# Nanobody designs against a DUF4258 domain-containing protein

Target, a DUF4258 domain-containing protein from Pseudomonadota: MDFSDAIFSEHAKSEAERRDIPEDVIRQCLSRPSLVRNVRSGRVVVQREIAFGDPPRHYLLRIFVDIDRSPPRVVTVYRTSKIAKYIGAP

Starting nanobody (both chains numbered sequentially): QVQLVESGGGSAQPGGSLRLSCAVSGSGYRLILVGWFRQAPGKQRELVARINAGNGRTNYADSVKGRFTISRDNGWNTVYLQSNSLKPEDSAVYYCNVLARYGDSDILYSYWGQGTQVTVSS

Backbone model:
């Protein structure tokens, strides 16, 4: 599933800026996710492994999206080095 | 495993219409989102239309609003894209896509069809 049409909430914009996550990196993940997980009814987390920083390190980008809206809305975003925690089955 | 087969593509004149179909088969799944995407040569794949299987809400690309309509049968065995007032810029391969869930698993699976060509003469 491709979520490139998703719009950002003001909170998501603020979190992306605060966490220094470029918008183009977020949109790449939204367009070509590696994994989508259900968080709760109407909310999913869109995930993709990324290389980020200087020097580059591997992270999992996690983007929370409300899919019960039209268009979908990005609620928040963060990256984590704890990749194995979020890729496996619960 | 979900399988998707698109049909209904072909050639059209400007101002014409085509109805695309996506046959959804398999067992043990529940649909979350169903969408139509398209890709023209040398361009990135883009959303055309999406429908939420849980609440029926739809979303359309600005370029197709008022011209295209996503719909489905009662059982979600077939999803449609009614494409009216076709333009040369609508020429692309059209792909059906679903986001599906199995049981209570948190993992959601994305499935793509093989695509159907739509060609609108200039």
């Amino acid at each position: 599933m491709d979520f490139s049409d998703a719009i950002f909430s003001e909170h998501a914009k603020s979190e992306a800026e605060r966490r220094d996550i470029p918008e183009d990196v977020i949109r790449q993940c939204l367009s070509r996710p590696s994994l989508v997980r259900n968080v709760r009814s109407g909310r999913v987390v869109v995930q993709r492994e990324i290389a980020f920083g200087d020097p580059p390190r591997h992270y999992l980008l996690r983007i929370f999206v409300d899919i019960d809206r039209s268009p979908p809305r990005v609620v928040t975003v963060y990256r984590t080095s704890k990749i194995a925690k979020y890729i496996g089955a619960p | 495993q979900v399988q998707l087969v698109e049909s209904g593509g072909g050639s059209a004149q400007p101002g014409g219409s085509l109805r695309l179909s996506c046959a959804v088969s398999g067992s043990g799944y529940r649909l979350i989102l169903v969408g139509w995407f398209r890709q023209a040569p040398g361009k990135q794949r883009e959303l055309v239309a999406r429908i939420n299987a849980g609440n029926g809400r739809t979303n359309y690309a600005d370029s197709v609003k008022g011209r295209f309509t996503i719909s489905r049968d009662n059982g979600w065995n077939t999803v449609y894209l009614q494409s009216n007032s076709l333009k040369p810029e609508d020429s692309a391969v059209y792909y059906c896509n679903v986001l599906a869930r199995y049981g209570d698993s948190d993992i959601l699976y994305s499935y793509w069809g093989q695509g159907t060509q739509v060609t609108v003469s200039s």

Every structure and outcome here is a prediction, and none rests on measured binding.

## CDR3 and the target's N-terminus

Design 1 swaps binder Tyr109 to Glu, which likely wins on binding against the starting sequence. Neither side chain at this CDR3 position holds a steady target contact, so the contacts leave the gain unexplained. This design becomes the parent sequence.

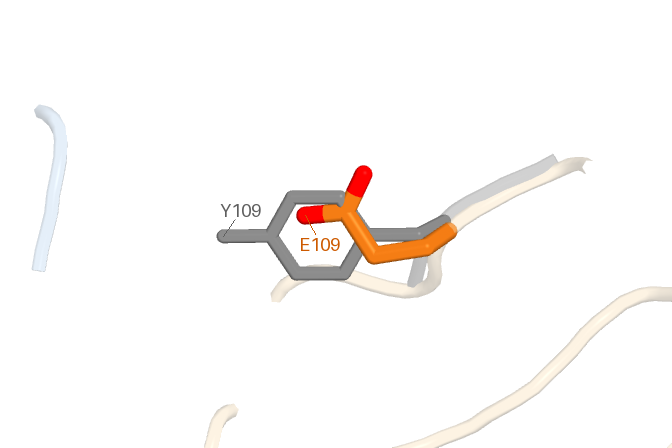
Tyr109 to Glu, with the old side chain gray and the new one orange; target residues, blue in these close-ups, are too distant to be drawn here. These views use one predicted model apiece and draw its polar contacts as dashes; the text follows the consensus of the predictions, so the two can differ.

Design 2 swaps Ser110 to Arg, and the complex is likely far looser than with the parent sequence. Ser110 hydrogen bonds to the backbone of target Met1, whereas the Arg variant has no reliable placement. A long, charged side chain may not fit so near the target's N-terminus.

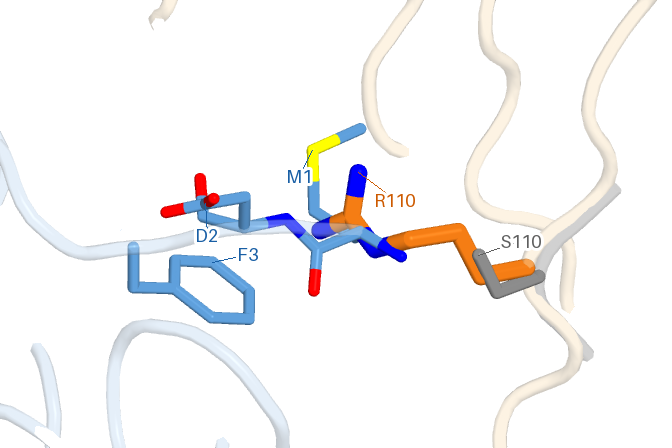
Ser110 to Arg, overlaid on the parent pose, with target Met1, Asp2 and Phe3.

## CDR2 and the target's aspartates

Design 3, Arg50 to Tyr, is predicted to be a much weaker binder. Arg50 forms a salt bridge with target Asp5 and a hydrogen bond to the backbone of Asp2. Tyr cannot supply the positive charge, which plausibly explains why no dependable complex emerges.

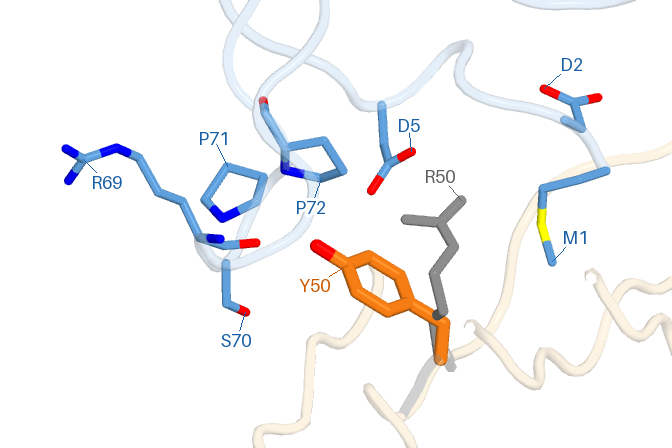
Arg50 to Tyr, overlaid on the parent pose, with target residues including Asp2, Asp5 and Ser70.

With Asn55 to Arg, design 4 is expected to grip the target far worse. Asn55 hydrogen bonds to the backbone of target Asp68, while Arg rests against that residue and forms a salt bridge with it. The exchange looks reasonable, and the contacts do not account for so large a loss. Glu109 remains the only swap carried forward.

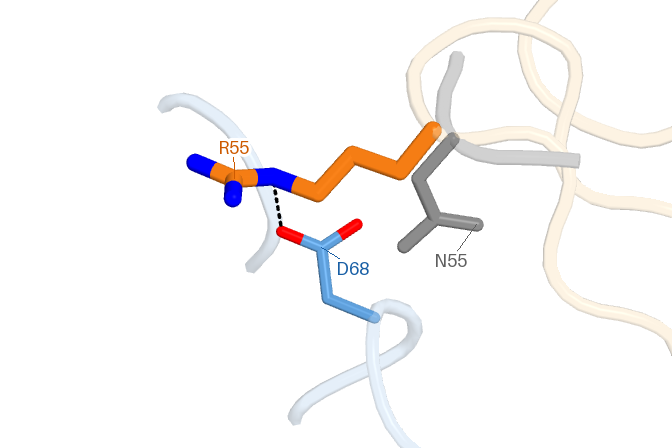
Asn55 to Arg beside target Asp68.

## Around the target's Val36 to Asn38 strand

Design 5 combines Gly28 to Asn, Asp106 to Pro and Glu109 back to Tyr, and is predicted to underperform the parent sequence. Positions 28 and 109 have no steady target contact before or after. Pro106 keeps the backbone hydrogen bond with target Asn38 and adds packing against Pro90. Binder Ile107 and Leu108 gain contacts with target Arg37 and Val44, respectively, but binder Arg57 loses its hydrogen bond to the Asp68 backbone. Undoing the earlier Glu109 swap may contribute, though the three effects cannot be separated.

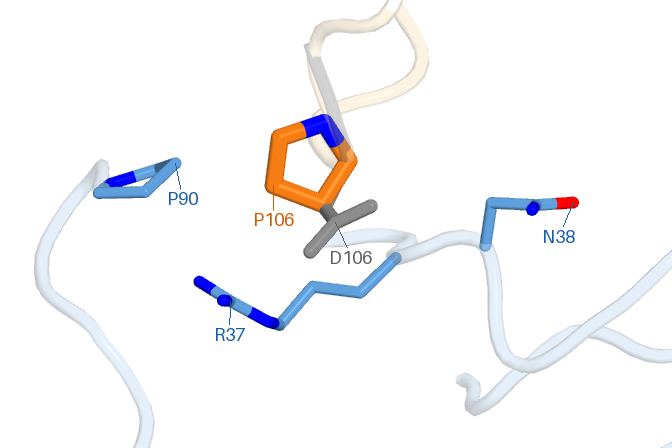
Asp106 to Pro with target Arg37, Asn38 and Pro90.

Design 6 swaps Leu108 to Phe, Glu109 to Tyr and Ser110 to Thr, and the computed call is far worse. In the parent sequence, Leu108 pairs its backbone with target Val36 and lies against Val36, Arg37 and Asn38, while Ser110 bonds to Met1. The variant finds no convincing binding mode. Extra bulk at 108 or 110 could be responsible, but neither swap is isolated.

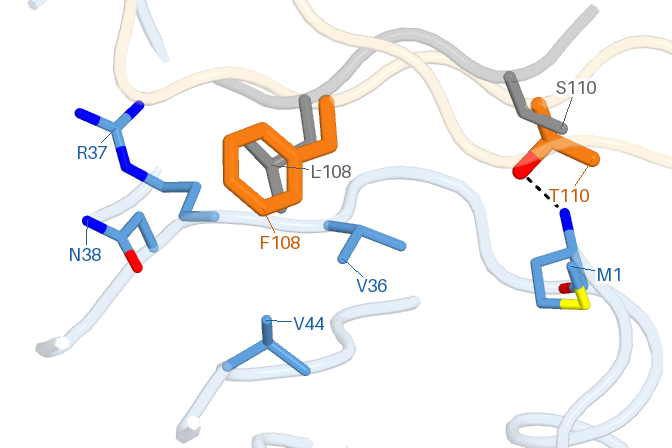
Leu108 to Phe and Ser110 to Thr, with target Met1, Val36, Arg37, Asn38 and Val44.

Design 7, with Arg57 to Lys, Leu99 to Val and Asp106 to Tyr, likely loses heavily on binding. The original residues serve separate sites on the target: Arg57 bonds to the Asp68 backbone, Leu99 covers Met1 and Val36, and Asp106 pairs with the Asn38 backbone. The variant cannot be placed with confidence, and any of the three swaps could be the cause.

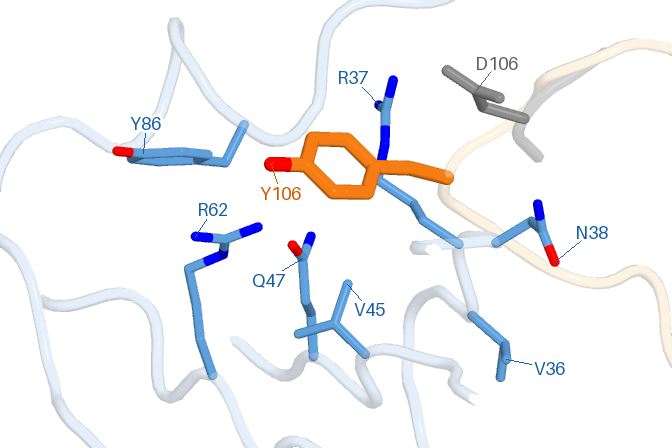
Asp106 to Tyr, overlaid on the parent pose, with target residues including Val36, Arg37 and Asn38.

## Backbone contacts along CDR2 and CDR3

Design 8 swaps Val34 to Ala, Thr58 to Ile and Ser110 to Gly, and its complex is likely tighter than with the parent sequence. Position 34, in CDR1, has no steady target contact either way. Ile58 keeps the hydrogen bond to target Ser70, which uses the binder's backbone and so does not need the Thr hydroxyl. Neighboring Asn59 gains a backbone bond to Ser70 too. Gly110 gives up the bond to Met1 and only grazes it. No single swap can take the credit, and all three join Glu109 in the new parent sequence.

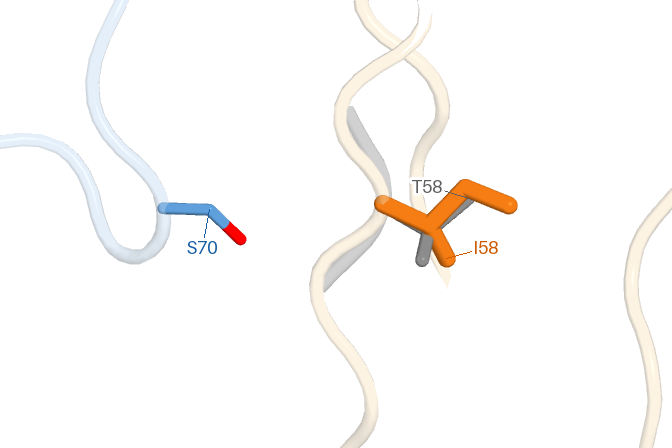
Thr58 to Ile beside target Ser70.

Design 9 carries Arg101 to Thr, Asp106 to Gly and Leu108 to Ile, and is modelled as a much weaker binder. All three original residues meet the same target strand, Arg101 by leaning on Asn38 and the other two through backbone pairing. No reliable complex forms, perhaps because CDR3 no longer lines up with that strand.

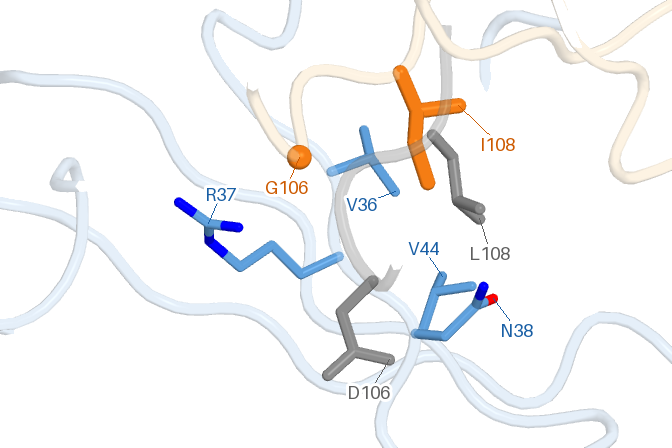
Leu108 to Ile and Asp106 to Gly, with target Val36, Arg37, Asn38 and Val44.

## The patch around target Met1 and Phe3

With Gly110 to Leu, design 10 is predicted to grip far worse. Where Gly hardly reaches the target, Leu packs against Met1 and Val36, and binder Asn97 gains a hydrogen bond to the Met1 backbone. However, binder Arg45 loses its packing against Asp2, and Asn59 loses its bond to Asp5 and its backbone bond to Ser70. The added bulk seems to shift the binder, gaining local contact at a cost elsewhere.

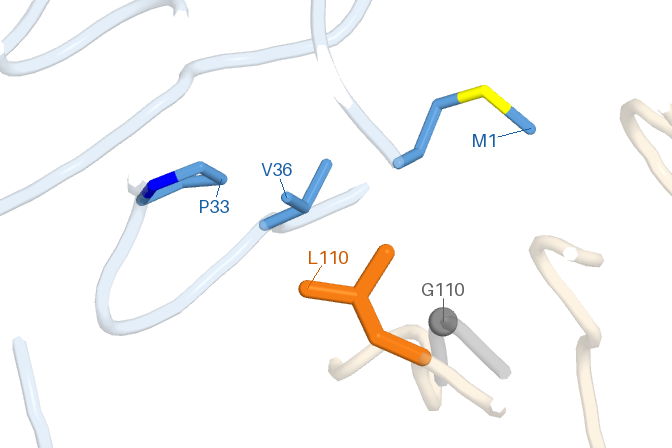
Gly110 to Leu with target Met1, Pro33 and Val36.

Design 11, Leu33 to Met, is expected to fall far short of the parent sequence. Leu33, in CDR1, sits against the hydrophobic target residues Phe3 and Ile67, while the Met variant has no trustworthy pose. Met is also nonpolar, so Leu's branched, less flexible shape may be what matters.

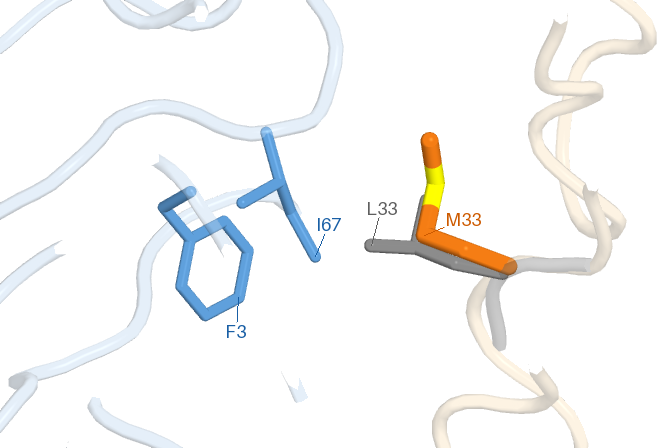
Leu33 to Met, overlaid on the parent pose, with target Phe3 and Ile67.

Design 12 swaps Gly110 to Tyr, and the predicted call is far worse. A glancing contact with target Met1 gives way to an uncertain placement of the binder. Arg, Leu and Tyr differ in chemistry but are all much larger than Ser or Gly, which suggests that room is limited here.

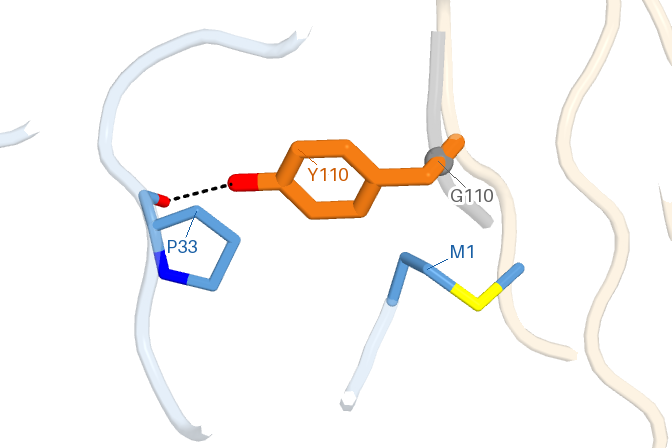
Gly110 to Tyr with target Met1 and Pro33.

## Side chains facing the target's Ser70 loop and strand

Design 13 combines Ile58 to Lys, Asn59 to Thr and Leu99 to Val, and likely loses on binding by a wide margin. In the parent sequence, positions 58 and 59 bond through their backbones to target Ser70. Asn59 also bonds to Asp5 and touches Pro71, and Leu99 contacts Met1. The variant does not settle into a credible complex. Thr59 and Val99 may both lack the necessary reach, but neither is tested alone.

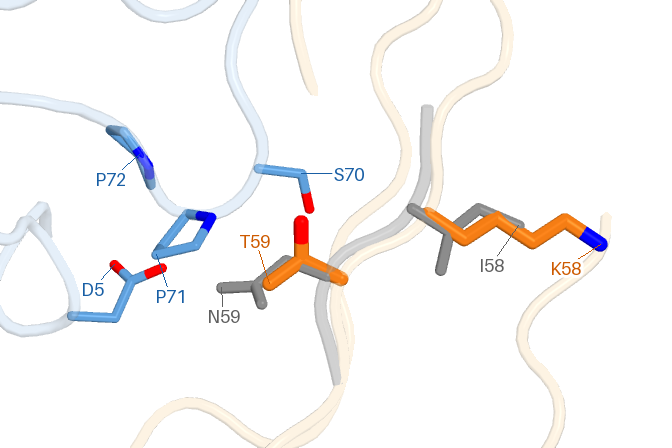
Asn59 to Thr and Ile58 to Lys, overlaid on the parent pose, with target Asp5, Ser70, Pro71 and Pro72.

Design 14 swaps Asp106 to Glu, and the complex is likely much looser. Asp106 pairs with target Asn38 through its backbone, and Glu keeps the same charge, yet the variant cannot be positioned reliably. The contacts offer no explanation, though the shorter Asp might help shape the loop.

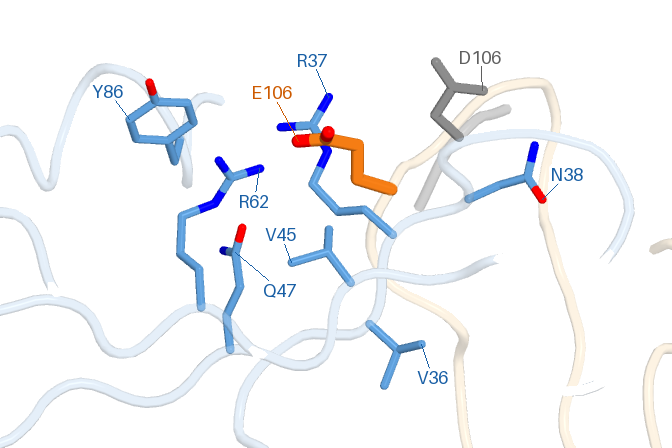
Asp106 to Glu, overlaid on the parent pose, with target residues including Arg37, Asn38 and Arg62.

Design 15, Leu108 to Ile, is predicted to be a far weaker binder, with no dependable pose. This swap alone is therefore enough for a loss like that of design 9. Ile matches Leu in size but branches nearer the backbone, which may spoil the fit against target Val36, Arg37 and Asn38.

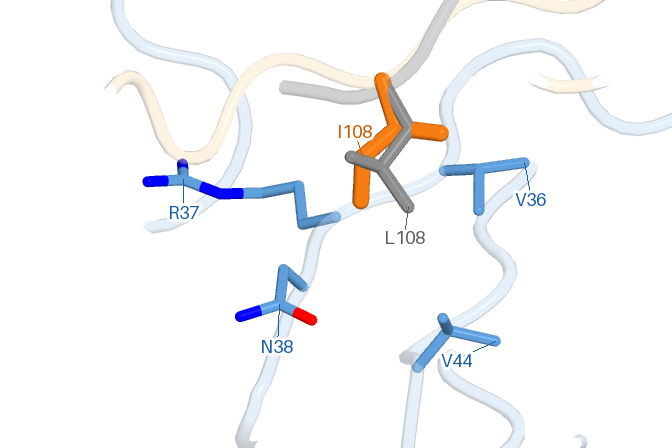
Leu108 to Ile, overlaid on the parent pose, with target Val36, Arg37, Asn38 and Val44.

With Arg57 to Leu, design 16 is expected to grip the target better. Arg57 hydrogen bonds to the backbone of target Asp68, whereas Leu packs against Arg69 and Ser70. Binder Asn55 loses its bond to Asp68 and Asn59 its backbone bond to Ser70, so these appear dispensable. Nonpolar packing may suit this loop, and removing a positive charge near Arg69 could also help. This design becomes the parent sequence.

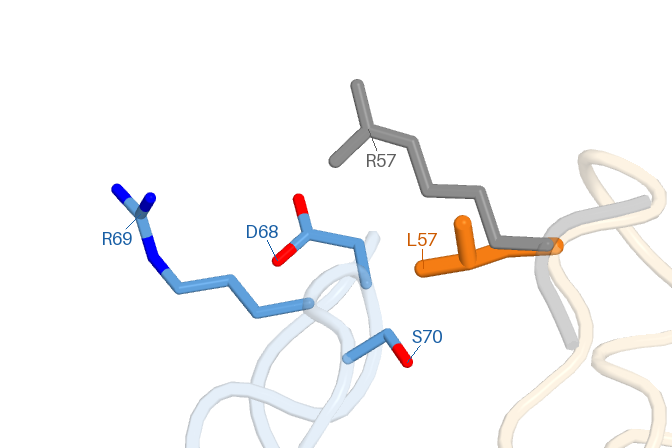
Arg57 to Leu with target Asp68, Arg69 and Ser70.

Design 17, Leu99 to Pro, is predicted to underperform the parent sequence badly. Leu99 covers target Met1 and Val36, and the Pro variant yields no convincing complex. Pro has less reach and constrains the backbone, so it may both uncover this patch and distort CDR3.

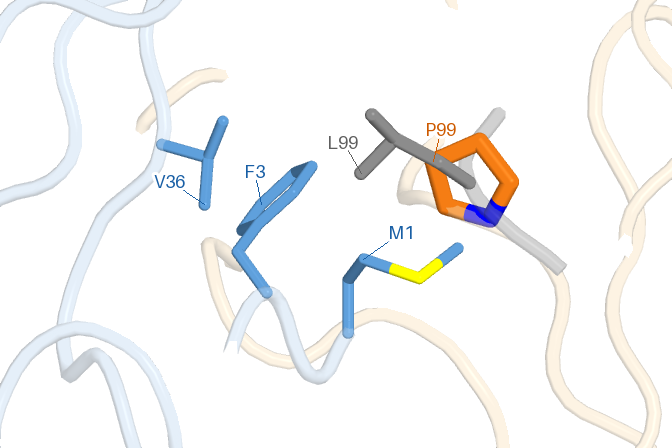
Leu99 to Pro, overlaid on the parent pose, with target Met1, Phe3 and Val36.

## What the target wants from a binder

Design 16 is the overall best, with a confidently modelled interface and far better predicted binding than the start. It carries Val34 to Ala, Arg57 to Leu, Thr58 to Ile, Tyr109 to Glu and Ser110 to Gly.

Its sequence: QVQLVESGGGSAQPGGSLRLSCAVSGSGYRLILAGWFRQAPGKQRELVARINAGNGLINYADSVKGRFTISRDNGWNTVYLQSNSLKPEDSAVYYCNVLARYGDSDILEGYWGQGTQVTVSS

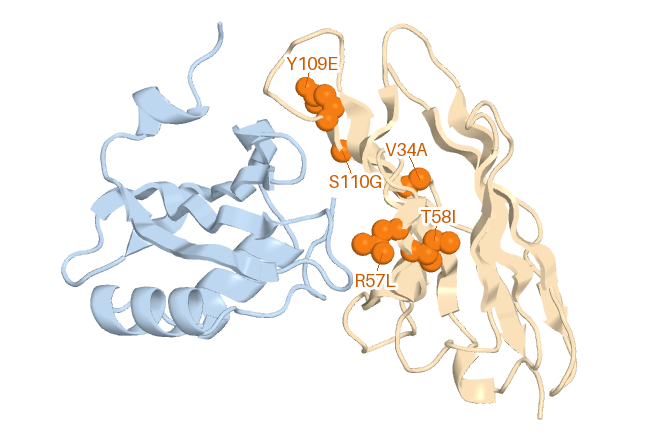
The final complex, with the target pale blue, the binder pale orange and the side chains that differ from the start as orange spheres.

The predictions favor leucines at three binder positions: 33 against target Met1, Phe3 and Ile67; 99 against Met1 and Val36; and 108 along Val36 to Asn38, where the backbones of Asp106 and Leu108 pair with the target strand. They favor positive charge opposite the N-terminal aspartates, with Arg50 meeting Asp5 and framework Arg45 meeting Asp2, although position 45 is never varied. At the Ser70 loop, the preferred arrangement has nonpolar Leu57, a backbone bond from position 58, and Asn59 linking target Asp5 and Ser70. Glu is favored over Tyr at 109, for reasons the contacts do not show.

The predictions argue against large side chains at 110, Tyr at 50, Arg at 55 and Pro at 99. Even conservative swaps fare badly at 33, 106 and 108, so side-chain shape appears to matter as much as chemical class, and an added salt bridge or packing contact does not guarantee better predicted binding.